A lysine in a surface loop stood out at this site on inosine-5'-monophosphate dehydrogenase from Clostridia, for the starting antibody Fv approached it with both chains. Around it lay other charged loop residues and several hydrophobic side chains. All structures and effects on binding described here were computed, and none was measured. Numbering runs sequentially along each chain, and residues without a heavy-chain or light-chain label belong to the target.

Target sequence: MILARDIMTTDVVVVHPDDRVGDVVQLFVQEGVTSAVVIDKEGKIKGIITDGDIMAAVRQRRPVFVDLFNSLFVLEDNNDLTTKVQFLTPRPVKDIMTRRVIAVGEDASIAEIAGLMTDHKIKQVPVVREGQLIGLVRRHDIVQAVARNAT

Starting Fv, the initial reference: VH: QVQLVQSGGEVKKPGASVKVSCKASGYTFTKHAISWVRQAPGQGLEWMGWIRPQYGDTNYEQKFQGRVTMTTDTSTGTAYMELRSLTSDDTAVYYCAREPKLEPGYWLDPVMDVWGQGTTVTVSS VL: DIQLTQSPDSLAVSLGERATINCKSSQSLFLFVKKKNSLAWYQQKPGQPPKLLIYWADTRESGVPDRFSGSGSGTDFTLTISSLQAEDVAVYYCQQYFSDSDTFGGGTKVDIK

This is the structural model for those sequences.
Amino acid sequence: MILARDIMTTDVVVVHPDDRVGDVVQLFVQEGVTSAVVIDKEGKIKGIITDGDIMAAVRQRRPVFVDLFNSLFVLEDNNDLTTKVQFLTPRPVKDIMTRRVIAVGEDASIAEIAGLMTDHKIKQVPVVREGQLIGLVRRHDIVQAVARNAT
Amino acid sequence: QVQLVQSGGEVKKPGASVKVSCKASGYTFTKHAISWVRQAPGQGLEWMGWIRPQYGDTNYEQKFQGRVTMTTDTSTGTAYMELRSLTSDDTAVYYCAREPKLEPGYWLDPVMDVWGQGTTVTVSS
Amino acid sequence: DIQLTQSPDSLAVSLGERATINCKSSQSLFLFVKKKNSLAWYQQKPGQPPKLLIYWADTRESGVPDRFSGSGSGTDFTLTISSLQAEDVAVYYCQQYFSDSDTFGGGTKVDIK
Repeated sequence: MILARDIMTTDVVVVHPDDRVGDVVQLFVQEGVTSAVVIDKEGKIKGIITDGDIMAAVRQRRPVFVDLFNSLFVLEDNNDLTTKVQFLTPRPVKDIMTRRVIAVGEDASIAEIAGLMTDHKIKQVPVVREGQLIGLVRRHDIVQAVARNAT
Repeated sequence: QVQLVQSGGEVKKPGASVKVSCKASGYTFTKHAISWVRQAPGQGLEWMGWIRPQYGDTNYEQKFQGRVTMTTDTSTGTAYMELRSLTSDDTAVYYCAREPKLEPGYWLDPVMDVWGQGTTVTVSS
Repeated sequence: DIQLTQSPDSLAVSLGERATINCKSSQSLFLFVKKKNSLAWYQQKPGQPPKLLIYWADTRESGVPDRFSGSGSGTDFTLTISSLQAEDVAVYYCQQYFSDSDTFGGGTKVDIK
């Protein structure tokens, strides 16, 4: 039986709820990842922050209206992604992260993990021991484990 | 040269407040949290709390919750700690100390690498 | 709350001899994702602020002499001074930063015998 601890990565990209979104974006680029697990100093999971969470926060910005020369003008934010990301830069991770995290114990089977990913439409499942994050199982890790055992 | 310079010693009466300043220099003030630690005469070190200058968010030790206020002035690079409702048990040397740089993925190195010279607060009479 | 217990309370060691200071935590300080223990050691000489010696239980701060070393894991930690010098007379404190509420051990006074 293949378990979470057999296939998980232990080099998990992590951030703190009080980290700035701007620095997290830079961390994503530096590490080549699209998400990070949000933990406190004790390693307890507080959430997950993804590139999708960041994009959703960018979408929520409202247009600005101004009245000029008896005409109503819309000051478009011009759809400039750089400008939108700059407004997010000082915000803490806890303001935009996904708070409900589906995690498993280290003895969870690969089948259980795959089921969770499918049922909840998630790409990654954190692994915990004694209430602390110890690893991460990605969809790719499951595929690799299946391929190795099919031969 | 990274340095924290604290305000001078103070003598206070019971029931008063004290506000200690800590002027930082030689580094980017907003990139590091500031902790406050006190030491009563002949006693060990007691952590009081920290402040992050960038957001002004704080974390106070439970014992001081409601009596302590930590603030910063980022334009001058100065941290402040105010302790209210003083008693003789508050007689101590008060230190500010810098924590490591606040960056994602590196926040797990929270030690106090640079300390101020200390400010003696005496509560009597 | 995490409590730190240092032993002994005081220690007298001959010059050039090994001094050993223990710190015991009420719970594990091991952070699995970093594979490190959230424990530091400080030296405080009379009339001076504390000085950082060791962090992550075993990593020496820049400028700290090689005779200082840290070891241990989980709940039991040790600071070792391999060859005590006159300038090493001080009080030594351990500190945990595993929880949001940092705490210090009670201190160990090191004197020359």

The first candidate changed heavy-chain glutamine 54 to isoleucine and light-chain valine 33 to isoleucine, and predicted binding was improved. In CDR-H2, a hydrogen bond to Arg20 gave way to packing against that residue. In CDR-L1, the valine had rested on Leu133, whereas the longer isoleucine also reached Val12 and Ile134, plausibly filling this hydrophobic patch more fully. Both changes entered the reference.

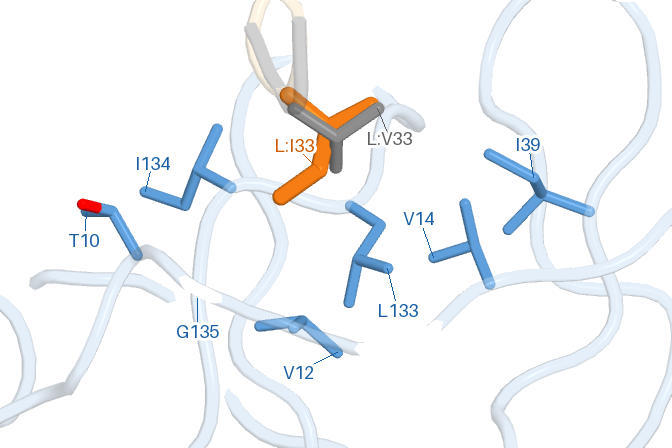
Light-chain valine 33 to isoleucine near Val12, Leu133 and Ile134, with the old side chain gray, the new one orange and target residues blue. The close-ups each come from a single predicted structure, whose polar contacts are dashed; the text counts only contacts that most of the models share.

Changing heavy-chain aspartate 109 to histidine and proline 110 to aspartate, both in CDR-H3, gave a better predicted binder. The original aspartate had made no lasting contact, but the histidine lay against Lys41. The proline had only packed on that lysine, while its replacement formed a salt bridge, suggesting that the negative charge was now better placed. Heavy-chain Tyr55 also gained a hydrogen bond to the Pro90 backbone. This candidate became the reference.

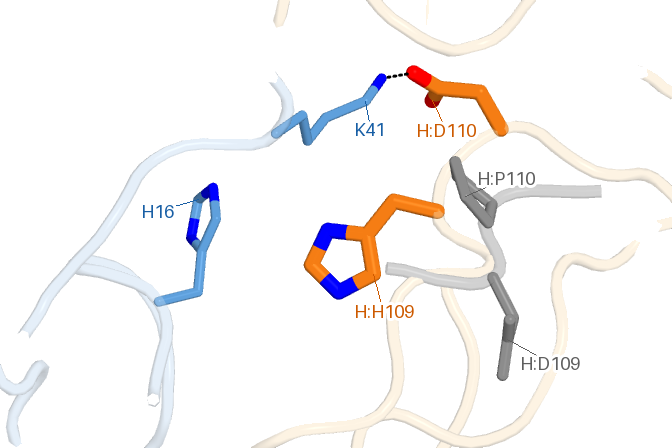
Heavy-chain aspartate 109 to histidine and proline 110 to aspartate beside His16 and Lys41, with the old binder superimposed on the new pose.

With heavy-chain glycine 105 to leucine and aspartate 110 to proline, predicted binding was reduced. The leucine settled on Val15, which the glycine had only grazed, but the proline could not keep the salt bridge to Lys41. Heavy-chain Arg52 also lost its salt bridge to Asp18, and heavy-chain Tyr55 and light-chain Tyr97 lost hydrogen bonds. These polar losses probably outweighed the added packing, and the reference stood.

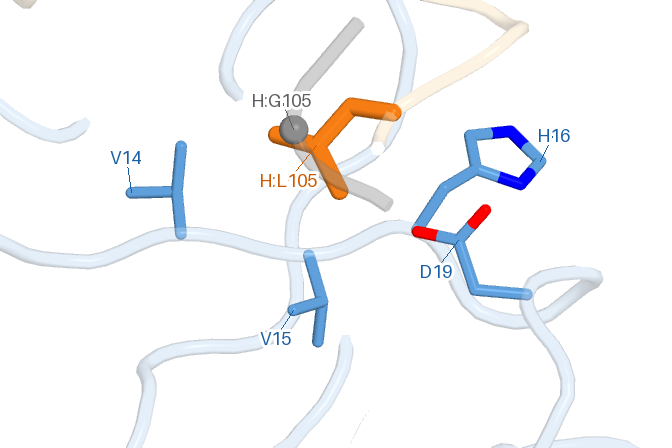
Heavy-chain glycine 105 to leucine near Val14, Val15, His16 and Asp19.

The candidate combining heavy-chain histidine 109 to aspartate with light-chain phenylalanine 32 to glutamate was a far poorer predicted binder and was set aside. The aspartate stayed against Lys41 without forming a salt bridge. In CDR-L1, the phenylalanine had covered Arg129, Glu130, Gln132 and Ile134; glutamate paired with Arg129 but lost Glu130. An exposed ion pair may have been poor compensation for a broad aromatic face.

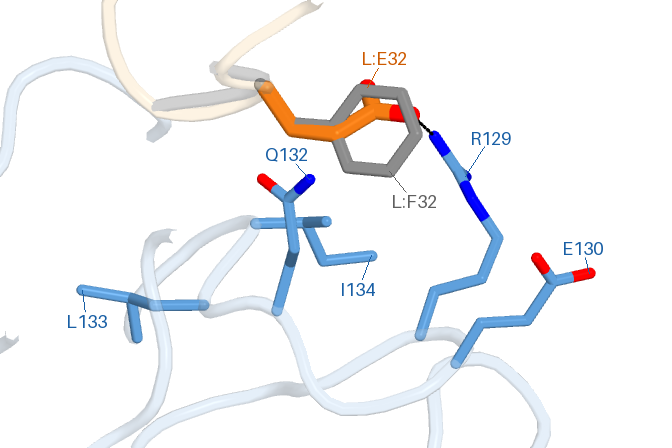
Light-chain phenylalanine 32 to glutamate among Arg129, Glu130, Gln132 and Ile134.

Light-chain phenylalanine 32 to glutamate, this time with heavy-chain glycine 105 to leucine and tryptophan 107 to glycine, reduced predicted binding. The glutamate behaved as before, and the leucine reached Val15, Asp23 and Leu27. Removing the tryptophan in CDR-H3 gave up its packing on His16 and Lys41. Heavy-chain Leu108 took over at His16, while heavy-chain Pro104 left Asp23. The rearranged loop apparently could not offset the loss of both rings, and nothing was retained.

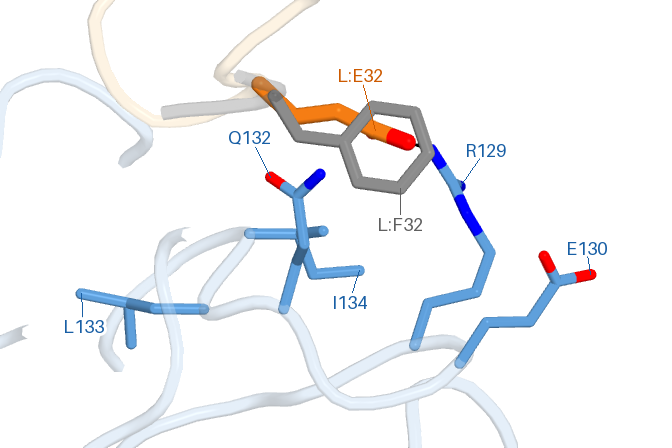
Light-chain phenylalanine 32 to glutamate beside Arg129, Gln132 and Ile134.

Predicted binding was sharply reduced by heavy-chain leucine 102 to histidine together with light-chain leucine 31 to glutamine and tyrosine 97 to aspartate. The histidine lost the leucine's faint contact with Asp23. The glutamine gained a hydrogen bond to the Lys41 backbone, the aspartate preserved the tyrosine's main-chain bond to Lys41, and light-chain Phe32 slipped off Glu130. Such small differences did not explain so large a decline. The reference was kept.

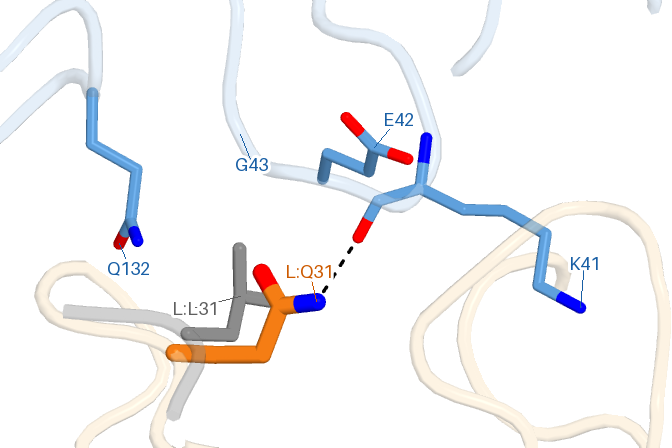
Light-chain leucine 31 to glutamine near Lys41, Glu42, Gly43 and Gln132.

The next candidate, carrying heavy-chain lysine 31 to aspartate, heavy-chain lysine 101 to arginine and light-chain aspartate 102 to threonine, was a better predicted binder. Neither lysine had held a steady contact. The new aspartate in CDR-H1 formed a salt bridge with Arg20, and the arginine in CDR-H3 formed one with Asp23, despite lying near the positive Arg20. The threonine gave up only a marginal contact with Lys41. Charge complementarity was the likely benefit, and all three changes were carried forward.

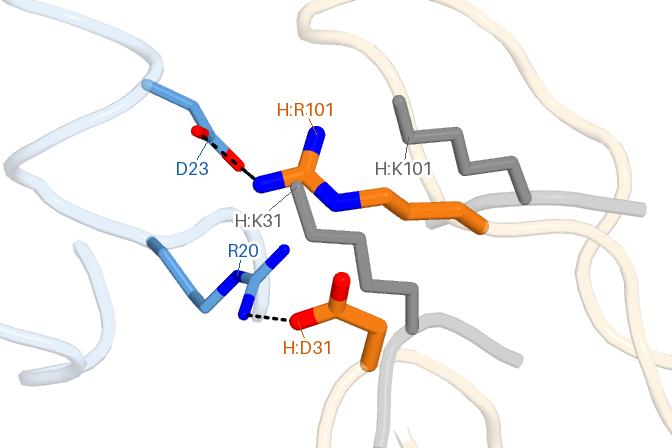
Heavy-chain lysine 31 to aspartate and lysine 101 to arginine beside Arg20 and Asp23.

Heavy-chain tyrosine 55 to glutamine, heavy-chain arginine 101 to glutamate and light-chain phenylalanine 98 to arginine together left predicted binding greatly reduced. The tyrosine had bonded to the Pro90 backbone and lain across Arg91 and Pro92, a loop that glutamine scarcely reached. The glutamate traded Asp23 for a salt bridge with Arg20, from which heavy-chain Ile54 withdrew. In CDR-L3, the arginine kept the packing on Glu42 and added a hydrogen bond to its backbone. The weakened CDR-H2 contacts may have dominated, and the candidate was dropped.

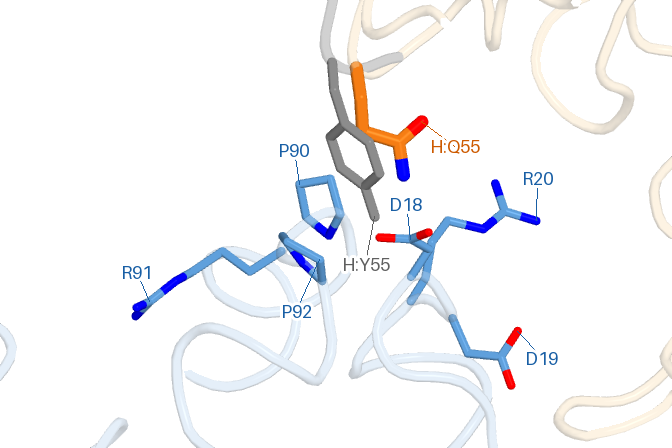
Heavy-chain tyrosine 55 to glutamine near Arg20, Pro90, Arg91 and Pro92.

Changing heavy-chain tryptophan 107 to histidine and light-chain isoleucine 33 to glutamine produced a much poorer predicted binder. The smaller ring retained His16 and Ile39 but no longer covered Val14 and Val15. The glutamine bonded to the Val12 backbone and shifted toward Val14 and Ile39, abandoning Leu133 and Ile134. Both changes put polar groups on largely hydrophobic surface, a likely cost, and neither was adopted.

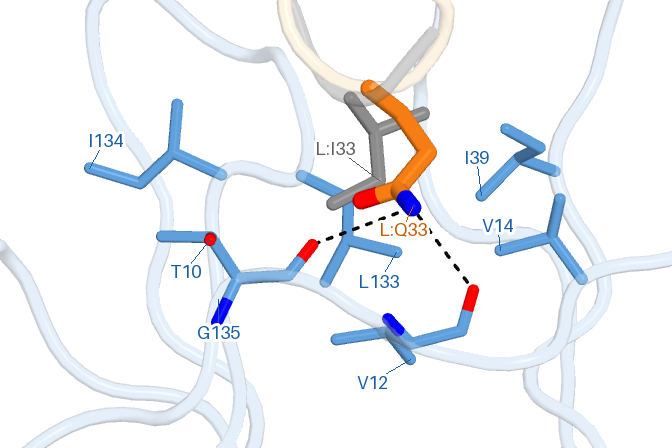
Light-chain isoleucine 33 to glutamine among Val12, Val14, Ile39, Leu133 and Ile134.

For heavy-chain arginine 52 to phenylalanine with arginine 101 to asparagine, predicted binding was reduced. The salt bridges to Asp18 and Asp23 both disappeared, as neither neutral replacement engaged the target firmly. Heavy-chain Asp57 gained a salt bridge with Lys94 but also sat near the like charge of Asp18. The acidic residues seemed to need positive partners, and the reference kept its arginines.

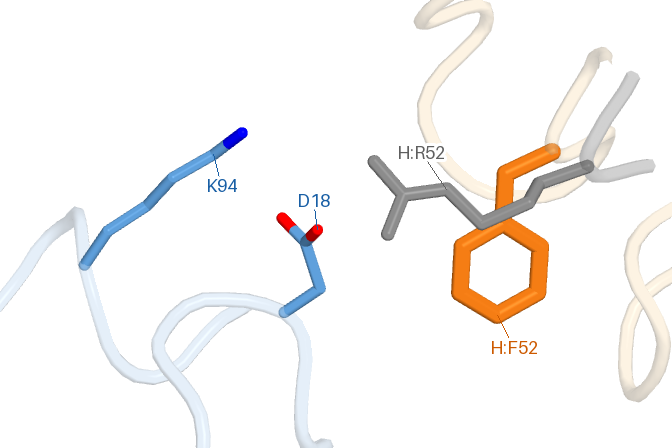
Heavy-chain arginine 52 to phenylalanine near Asp18 and Lys94.

A candidate with heavy-chain arginine 101 to glutamine, light-chain leucine 31 to asparagine and light-chain phenylalanine 32 to serine was a far poorer predicted binder and was discarded. It could not be placed reliably on the target, so its contacts were unknown. It had removed both the charge that paired with Asp23 and the ring that covered Arg129 and Ile134, perhaps weakening two anchors at once.

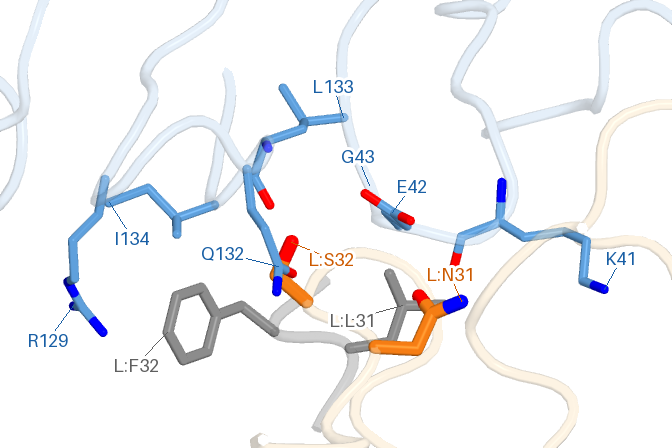
Light-chain leucine 31 to asparagine and phenylalanine 32 to serine near Lys41, Arg129, Gln132 and Ile134, with the candidate superimposed on the reference pose.

Light-chain phenylalanine 32 to tyrosine and serine 99 to glutamate left predicted binding essentially unchanged. The tyrosine preserved the packing on Arg129, Gln132 and Ile134 and met Glu130 with a hydrogen bond instead. Like the serine, the glutamate bonded to Lys41 through its main chain, and it added no salt bridge. The interface was largely conserved, and the reference remained in place.

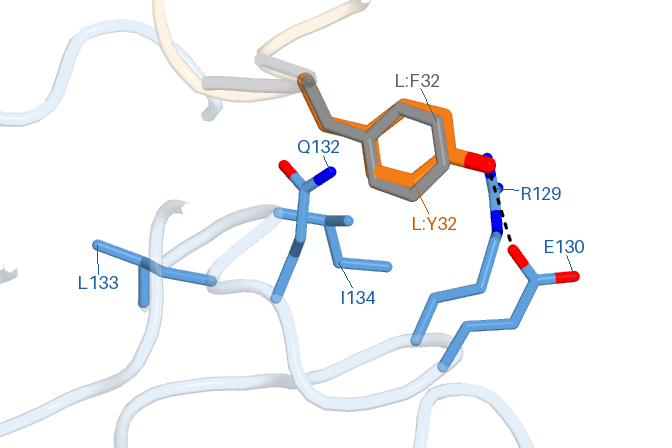
Light-chain phenylalanine 32 to tyrosine beside Arg129, Glu130, Gln132 and Ile134.

Heavy-chain isoleucine 54 to valine, with light-chain phenylalanine 32 to histidine and tyrosine 97 to serine, made a poorer predicted binder. Valine only brushed Arg20 and Pro90, where isoleucine had packed, and histidine held Gln132 and Ile134 but lost Arg129 and Glu130. The serine kept the main-chain bond to Lys41. The smaller side chains presumably buried less surface, and they were not kept.

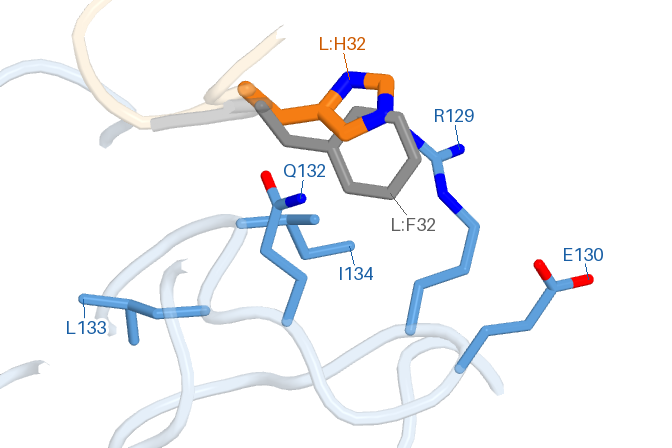
Light-chain phenylalanine 32 to histidine near Arg129, Glu130, Gln132 and Ile134.

When heavy-chain proline 104 to methionine was paired with light-chain leucine 31 to phenylalanine, predicted binding was greatly reduced. The methionine added Asp19 to the proline's contacts with Asp23 and Leu27, and the phenylalanine pressed on Ile39, Lys41, Glu42 and Gly43, where leucine had made at most light contact. However, heavy-chain Ile54 lost Arg20 and light-chain Phe32 lost Glu130. Added bulk or a less rigid CDR-H3 may have disturbed the fit, although the contacts alone did not account for the decline.

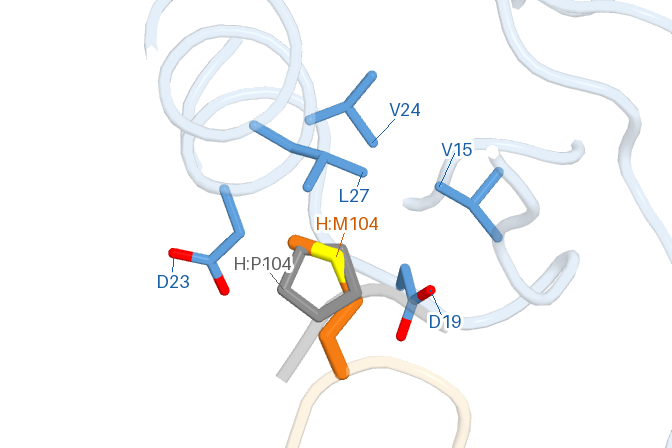
Heavy-chain proline 104 to methionine near Asp19, Asp23 and Leu27.

The best design was therefore the standing reference, a far better predicted binder than the starting Fv, with a confidently modelled interface. It carried heavy-chain Asp31, Ile54, Arg101, His109 and Asp110, and light-chain Ile33 and Thr102.

Final Fv: VH: QVQLVQSGGEVKKPGASVKVSCKASGYTFTDHAISWVRQAPGQGLEWMGWIRPIYGDTNYEQKFQGRVTMTTDTSTGTAYMELRSLTSDDTAVYYCAREPRLEPGYWLHDVMDVWGQGTTVTVSS VL: DIQLTQSPDSLAVSLGERATINCKSSQSLFLFIKKKNSLAWYQQKPGQPPKLLIYWADTRESGVPDRFSGSGSGTDFTLTISSLQAEDVAVYYCQQYFSDSTTFGGGTKVDIK

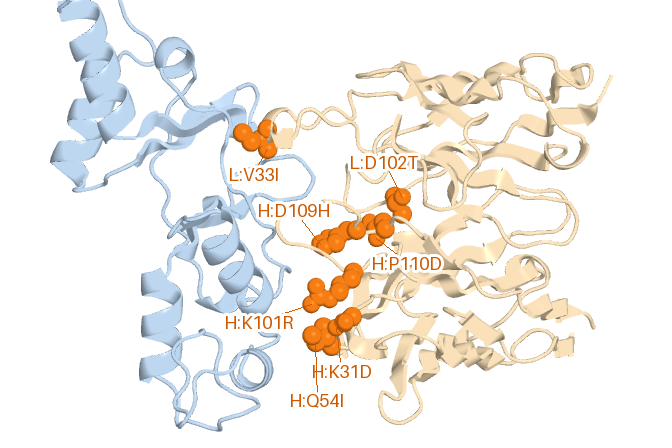
The final complex, with the target pale blue, the binder pale orange and side chains that differ from the start shown as orange spheres.

Because changes were always made in groups, the role of each position remained an inference. The predictions favored opposite charges placed to pair with the target: heavy-chain Asp31 with Arg20, Arg52 with Asp18, Arg101 with Asp23 and Asp110 with Lys41, which heavy-chain His109 also flanked. Light-chain positions 30 and 32 held Gln132, and 97 and 99 held Lys41, through main-chain hydrogen bonds.

Elsewhere the predictions favored well-fitted hydrophobic and aromatic side chains: heavy-chain Ile54 and Tyr55 at Arg20 and the Pro90 loop, heavy-chain Pro104 at Leu27, heavy-chain Trp107 over Val14, Val15, His16 and Ile39, and light-chain Ile33 on Val12, Leu133 and Ile134. Light-chain position 32 accommodated phenylalanine or tyrosine. They disfavored candidates that shrank these side chains, exchanged them for small or flexible polar ones, removed the salt bridges, replaced light-chain Leu31, or added bulk at heavy-chain positions 104 and 105.